Q: What is the target, and how does the starting design sit on it?

The target, a DUF1934 domain-containing protein from a Tissierellia bacterium: MKSKVLIHMETVFDKNGEFEDRMVFFTEGEMEKCAGAYCYHYDESALYPSSEELVGMLEIGDGYVTRSVSGMESYVMHFREHHRDRVVLDSDYGPLKLTLLTEKIDSNLVEGLGKVKLTYQVIFAQTNKMMNEITITIEGQKQ

The starting nanobody: EVQLVESGGGLVQAGGSLRLSCVASGITIRISFMAWYRQPPGNERDWVATIYGDDPDYADSVKGRFTVSRDNAKNTLYLQMNSLEPEDTATYYCWDYNRRIWGQGTLVTVSS

The predicted pose of the binder on its target:
């Protein structure tokens, strides 16, 4: 069974750093319960000037968040506290390899609705120390 | 609005050097995965270099000859190209992985 939801994502880049900046997007999506978690689908490409289709997926379960993008490029990001995840962005324009180090996950979901906050580092070539934070807010849509 | 505008292309003799610029607006280049790609005449776009924060990575074909850098105050990405060879002839593009946006490109022609 799928439910319609509104998904709001705010990413704070370089949190508390010299070049702190934000990206905010808001989209419609679908939610369903999957094996002990909640799964969400949305149109990732609607947030970019590109016309190519990119499907966004979130899976949020106990102690973890998985974010996936598929289409012209594809990747999977696994977030779990104190976990290092090696990510390869595979696209027609060549691979981009990075490591995610999840610092904290704060999840306040009820029946798949509410807020999840992820705090993590993005590591490229081992010297970057930028800390990012994503706040994901999921609301049910009224009929 | 997000824009990337490349400049600095032109005609150069083999063994010469050029410095390309990519001026960004509507984004902060320090927090983005920024890249240079090139498209040789009649060919597909090829990756040249990527930079995130202060950490660059390069295609094997340009290592030791090309240097990517940025000036955060000017919100500008650079590509310093040294020891140019005729096979470096291409239109060079700036790419922002975070926003998935291309610049318009700047043509580099390396003559023998």

A: All structures and binding effects here are computed, not measured. Each chain is numbered sequentially, without antibody numbering. The binder's CDR1 lies against target F13, F19 and D21, and sets F33 in a hydrophobic patch of target L96, L98, V122 and F124. CDR2 also covers F124, CDR3 reaches target Y48 and E73, and framework residues Y37 and W102 meet target Y93.

Q: What does R30Y do in CDR1, where the arginine rests against target F19 and M130?

A: The variant is predicted to bind better and becomes the best design so far. Tyrosine keeps both partners, although binder Y52 loses touch with target N128. An aromatic ring probably suits these nonpolar neighbors better than a charged side chain.

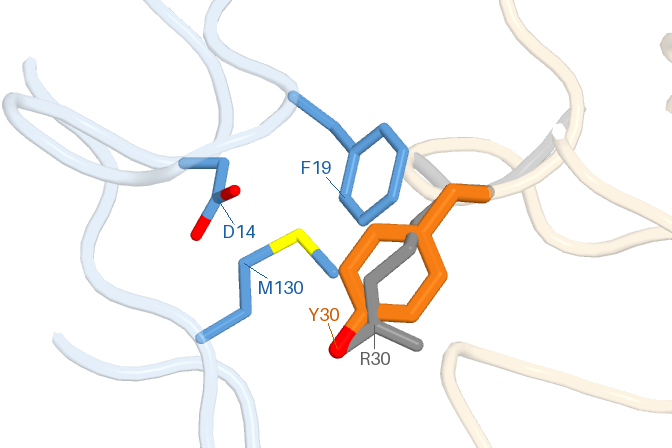
R30Y beside target D14, F19 and M130, with the old side chain gray, the new one orange and target residues blue. Only one of the repeated predictions is pictured each time, with dashes for its possible hydrogen bonds; a bond that most other predictions lack is treated as absent in the text.

Q: Nearby, binder T28 hydrogen-bonds to target D21. What about T28I?

A: Predicted binding is about the same, so threonine stays. Isoleucine gives up the hydrogen bond but touches target F19 as well as D21, perhaps an even trade.

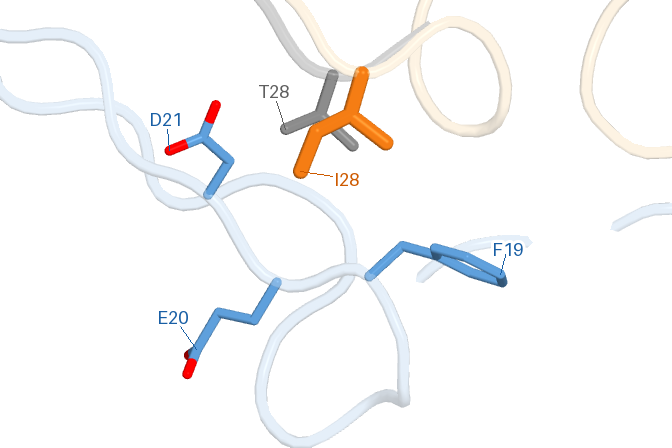
T28I with target F19, E20 and D21.

Q: How do D55G and R100K fare together? In CDR2, D55 touches target A125 and hydrogen-bonds to T127 and the N128 backbone. In CDR3, R100 contacts target Y48 and L54, with a hydrogen bond to Y48 and a salt bridge to E73.

A: This pair is predicted to bind better, and both are kept. Lysine preserves the salt bridge and the Y48 and L54 contacts, without the hydrogen bond. Glycine makes little contact, but neighboring binder D54 gains a backbone hydrogen bond to target N128. The loop may settle more easily, though neither mutation can be credited alone.

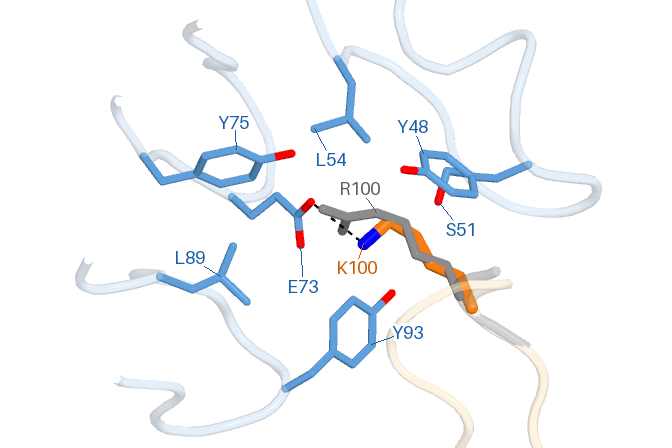
R100K among target residues including Y48, L54 and E73.

Q: What happens with F33V and Y97N? Binder F33 sits in the hydrophobic patch, and Y97 in CDR3 lies against target L89 and L96.

A: The variant is predicted to bind far worse and is dropped. Valine reaches only target L96, while asparagine just grazes E73, L89 and L96. Removing both rings probably leaves the patch poorly covered.

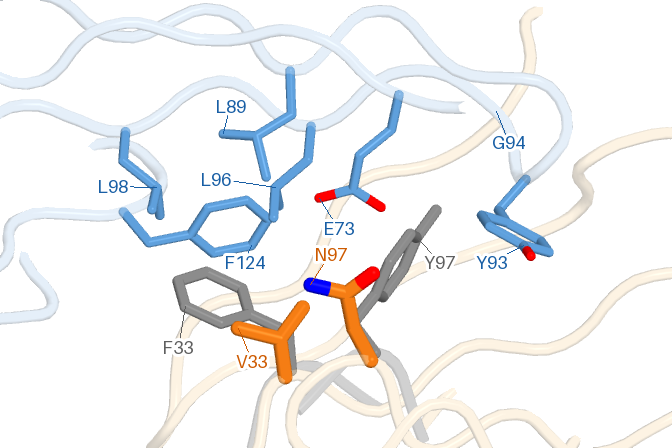
F33V and Y97N near target L89, L96, L98 and F124.

Q: And Y52L with D57E in CDR2? Y52 contacts target V122, F124 and M130, with a backbone hydrogen bond to N128, while D57 touches F124.

A: With these the design is predicted to bind better, and both carry forward. Leucine loses V122 but retains the rest, and the longer glutamate reaches target A125 as well as F124. Position 52 apparently needs no aromatic ring, though the gain could come from either mutation.

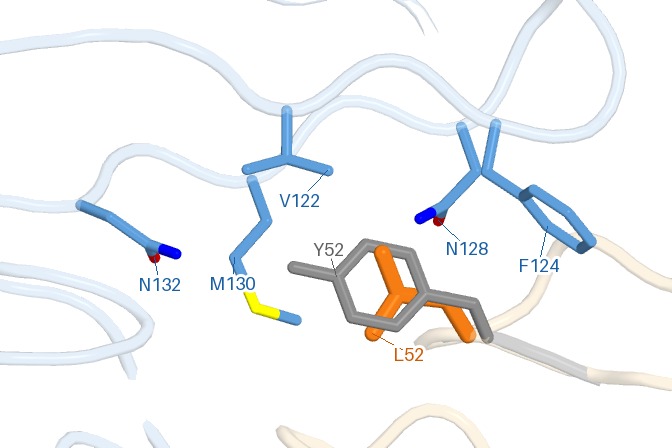
Y52L beside target V122, F124, N128 and M130.

Q: Binder L52 now lies against target F124 and M130, and G53 only brushes N128. What follows from L52G and G53R?

A: The prediction is far worse binding, so neither stays. Glycine loses both hydrophobic partners, and the binder shifts. New salt bridges join binder R53 to target D14 and binder R99 to target D21, but binder T28 loses its bond to D21, Y30 leaves target M130, and F33 leaves target L98. The added charge pairs seem poor compensation for the lost packing.

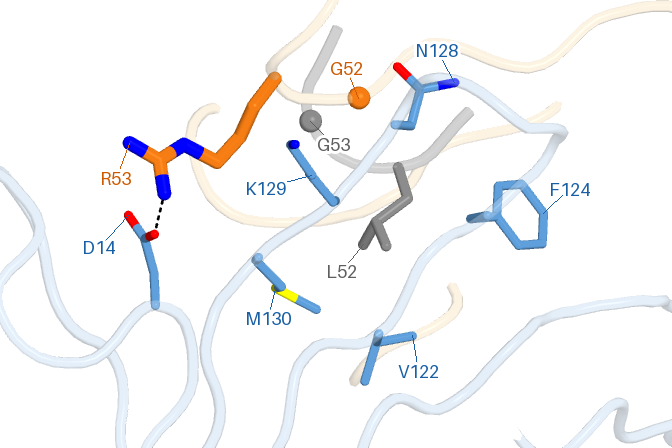
L52G and G53R near target D14, F124, N128 and M130.

Q: Suppose Y30F, F33Q and L52K come together. Binder Y30 touches target F19 and M130, F33 occupies the hydrophobic patch, and L52 meets target F124 and M130.

A: That variant is predicted to bind far worse and is set aside. It has no reliable placement, so its contacts cannot be read. Glutamine and lysine plausibly suit these nonpolar sites badly, and the conservative Y30F cannot be judged separately.

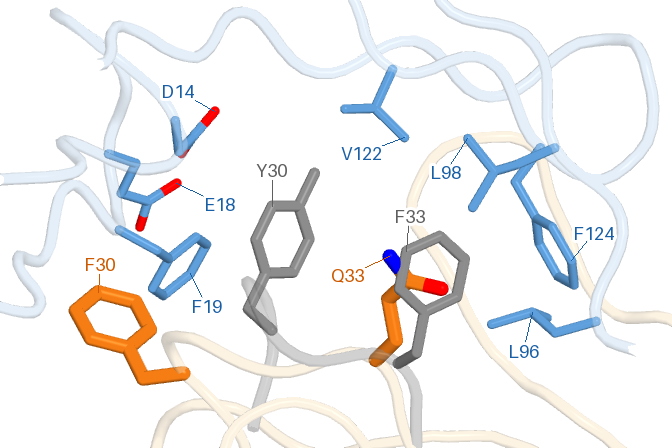
Y30F and F33Q, overlaid on the earlier design's pose, near target F19, L96, L98 and F124.

Q: What about I101V in CDR3, where the isoleucine touches target P49?

A: Predicted binding hardly changes, and isoleucine remains. Valine makes no lasting contact with the target, suggesting that the P49 contact contributes little.

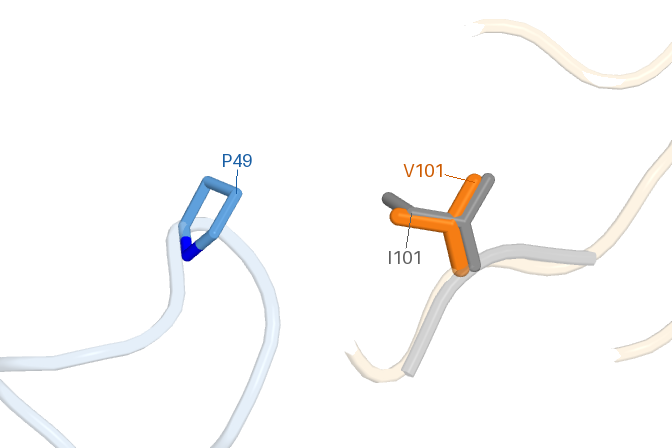
I101V beside target P49.

Q: How about F33L with Y97S, replacing the binder's ring in the hydrophobic patch and the tyrosine against target L96?

A: It is predicted to bind worse than the best design so far, which stands. Leucine touches only target F124, and serine finds no stable partner. Other contacts appear, including binder W95 against target L96, but binder Y37 loses its hydrogen bond to the target's Y93 backbone. Smaller side chains again seem to underfill this area.

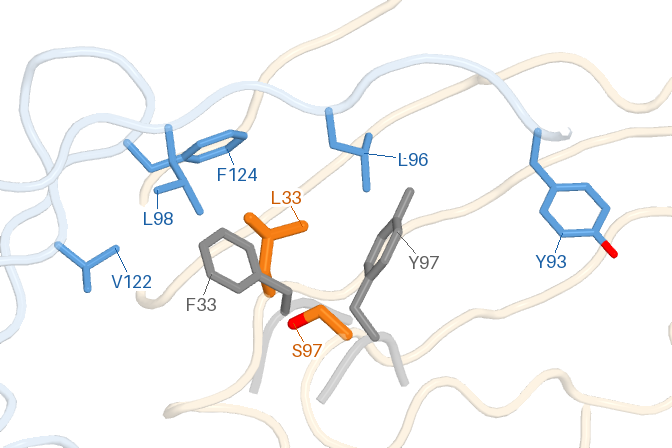
F33L and Y97S near target Y93, L96, L98, V122 and F124.

Q: What comes of Y30Q and D54L? Binder Y30 contacts target F19 and M130, and binder D54 has the backbone hydrogen bond to target N128.

A: The pair is predicted to bind far worse and is discarded. No dependable binding arrangement emerges. Losing the ring or disturbing the CDR2 turn could be responsible, but there are no contacts to distinguish the two.

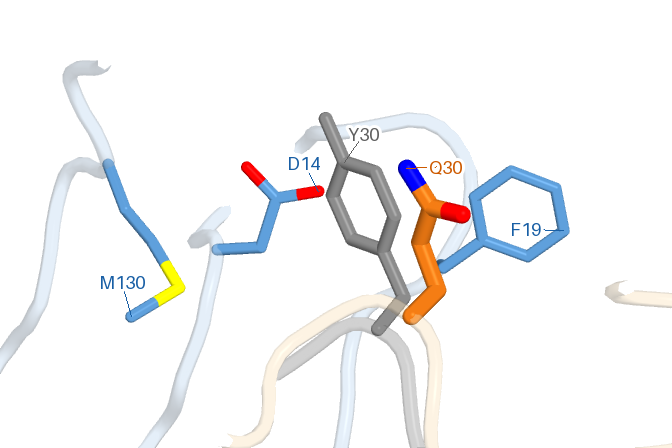
Y30Q with target D14, F19 and M130.

Q: What does F33Y do alone, given that the phenylalanine meets target L96, L98, V122 and F124?

A: It is predicted to bind far worse, so phenylalanine stays. Tyrosine keeps the leucines but loses V122 and F124. Binder Y97 gains a hydrogen bond to target E73, while binder Y37 loses its bond to target Y93. The patch probably has no comfortable place for a hydroxyl, whose burial is costly without a partner.

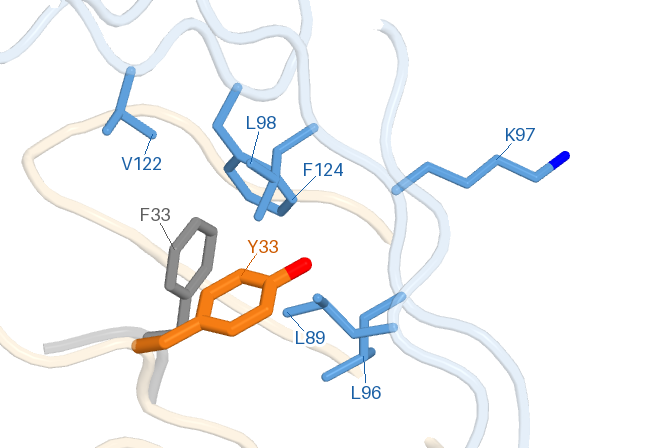
F33Y among target residues including L96, L98, V122 and F124.

Q: Binder E57 touches target F124 and A125. How does E57S compare?

A: Serine is predicted to bind worse and is not adopted. It keeps F124 but loses A125, despite new contacts from binder W47 to target Y93 and binder Y97 to target E73. Glutamate's reach may matter, since the shorter aspartate also missed A125.

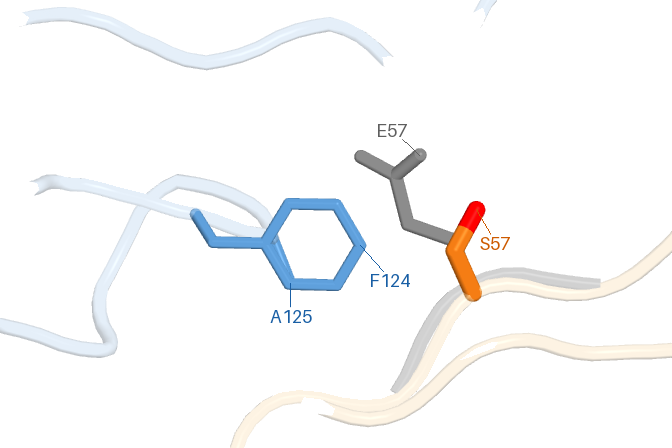
E57S beside target F124 and A125.

Q: What about combining T28I, I31A and P56Y? Binder T28 hydrogen-bonds to target D21, I31 contacts target F13, F19 and M130, and P56 skims target A125.

A: The combination is predicted to bind better and becomes the best design so far. Isoleucine touches F19 and D21, with a backbone hydrogen bond to D21. Alanine keeps only F13, and tyrosine sits loosely by F124 and A125. Binder Y30 gains target D14, N98 gains target F13, and R99 forms a salt bridge with target D21, while binder E57 loses A125. Since T28I alone was neutral, the gain probably involves the other mutations, perhaps with alanine letting the loops settle closer.

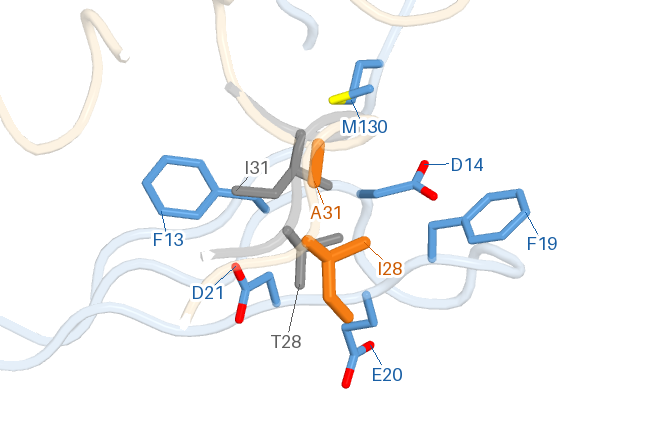
T28I and I31A near target F13, F19, D21 and M130.

Q: And Y30S, G53N and G55R? Binder Y30 lies against target D14, F19 and M130. G53 lightly touches target N128 and M130, and G55 target F124, A125 and N128.

A: Together they are predicted to bind far worse, and none is kept. Asparagine hydrogen-bonds to the target's K129 backbone, and arginine rests on F124, A125 and N128. But serine scarcely reaches the tyrosine's partners, and binder T50, D54 and N72 lose their contacts with target F124, N128 and F19, respectively. The missing ring, a crowded CDR2 turn, or both may be responsible.

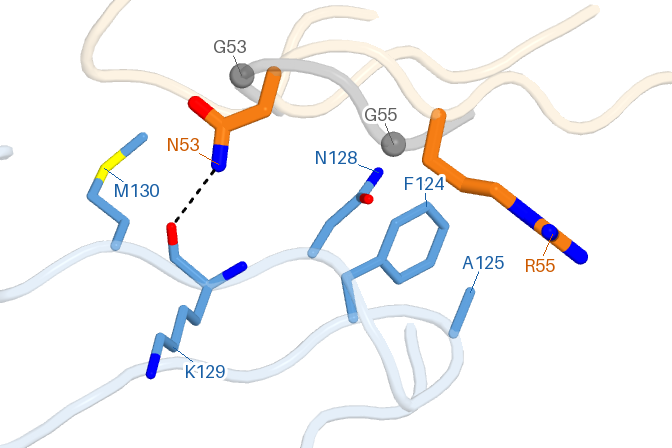
G53N and G55R near target F124, A125, N128 and K129.

Q: What do L52H and Y56F do? Binder L52 contacts target F124 and M130, with its backbone bond to N128, while Y56 only grazes target F124 and A125.

A: The variant is predicted to bind about equally well, so the design is unchanged. Histidine keeps leucine's contacts and adds target V122, while phenylalanine remains as loosely engaged as tyrosine. Both positions seem to allow some variety.

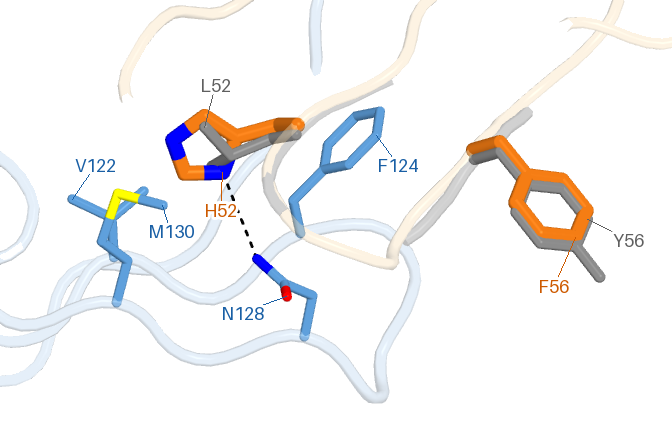
L52H and Y56F near target V122, F124, N128 and M130.

Q: Which design is best overall?

A: The one carrying T28I, R30Y, I31A, Y52L, D55G, P56Y, D57E and R100K. It is predicted to bind far better than the start, with a confidently modelled interface.

Its sequence: EVQLVESGGGLVQAGGSLRLSCVASGIIIYASFMAWYRQPPGNERDWVATILGDGYEYADSVKGRFTVSRDNAKNTLYLQMNSLEPEDTATYYCWDYNRKIWGQGTLVTVSS

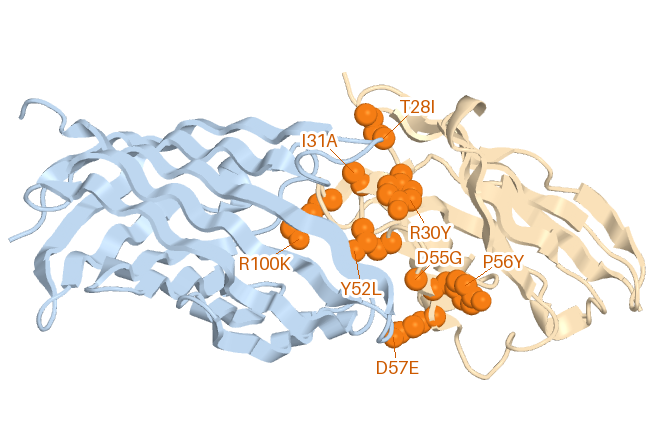
The final complex, with the target pale blue, the binder pale orange and side chains that differ from the start as orange spheres.

Q: What does this target want from a binder?

A: The predictions favor covering its hydrophobic surfaces. The clearest preference is phenylalanine at binder position 33, against target L96, L98, V122 and F124. They also favor tyrosine at 30 against target F19 and M130, and glutamate over serine at 57 beside target F124. Leucine or histidine serves at 52, and the best design keeps Y97 on target L96.

Around this core, it holds binder R99 to target D21 and K100 to target E73 by salt bridges, and binder Y37 to target Y93 by a hydrogen bond. Small residues at binder 31, 53 and 55 accompany the best predictions, though none is tested alone.

The predictions argue against a hydroxyl on the ring at 33 and, from combined mutations, against small or polar replacements at 30, 33 and 97, glycine or lysine at 52, and seeking new polar contacts at the expense of hydrophobic packing.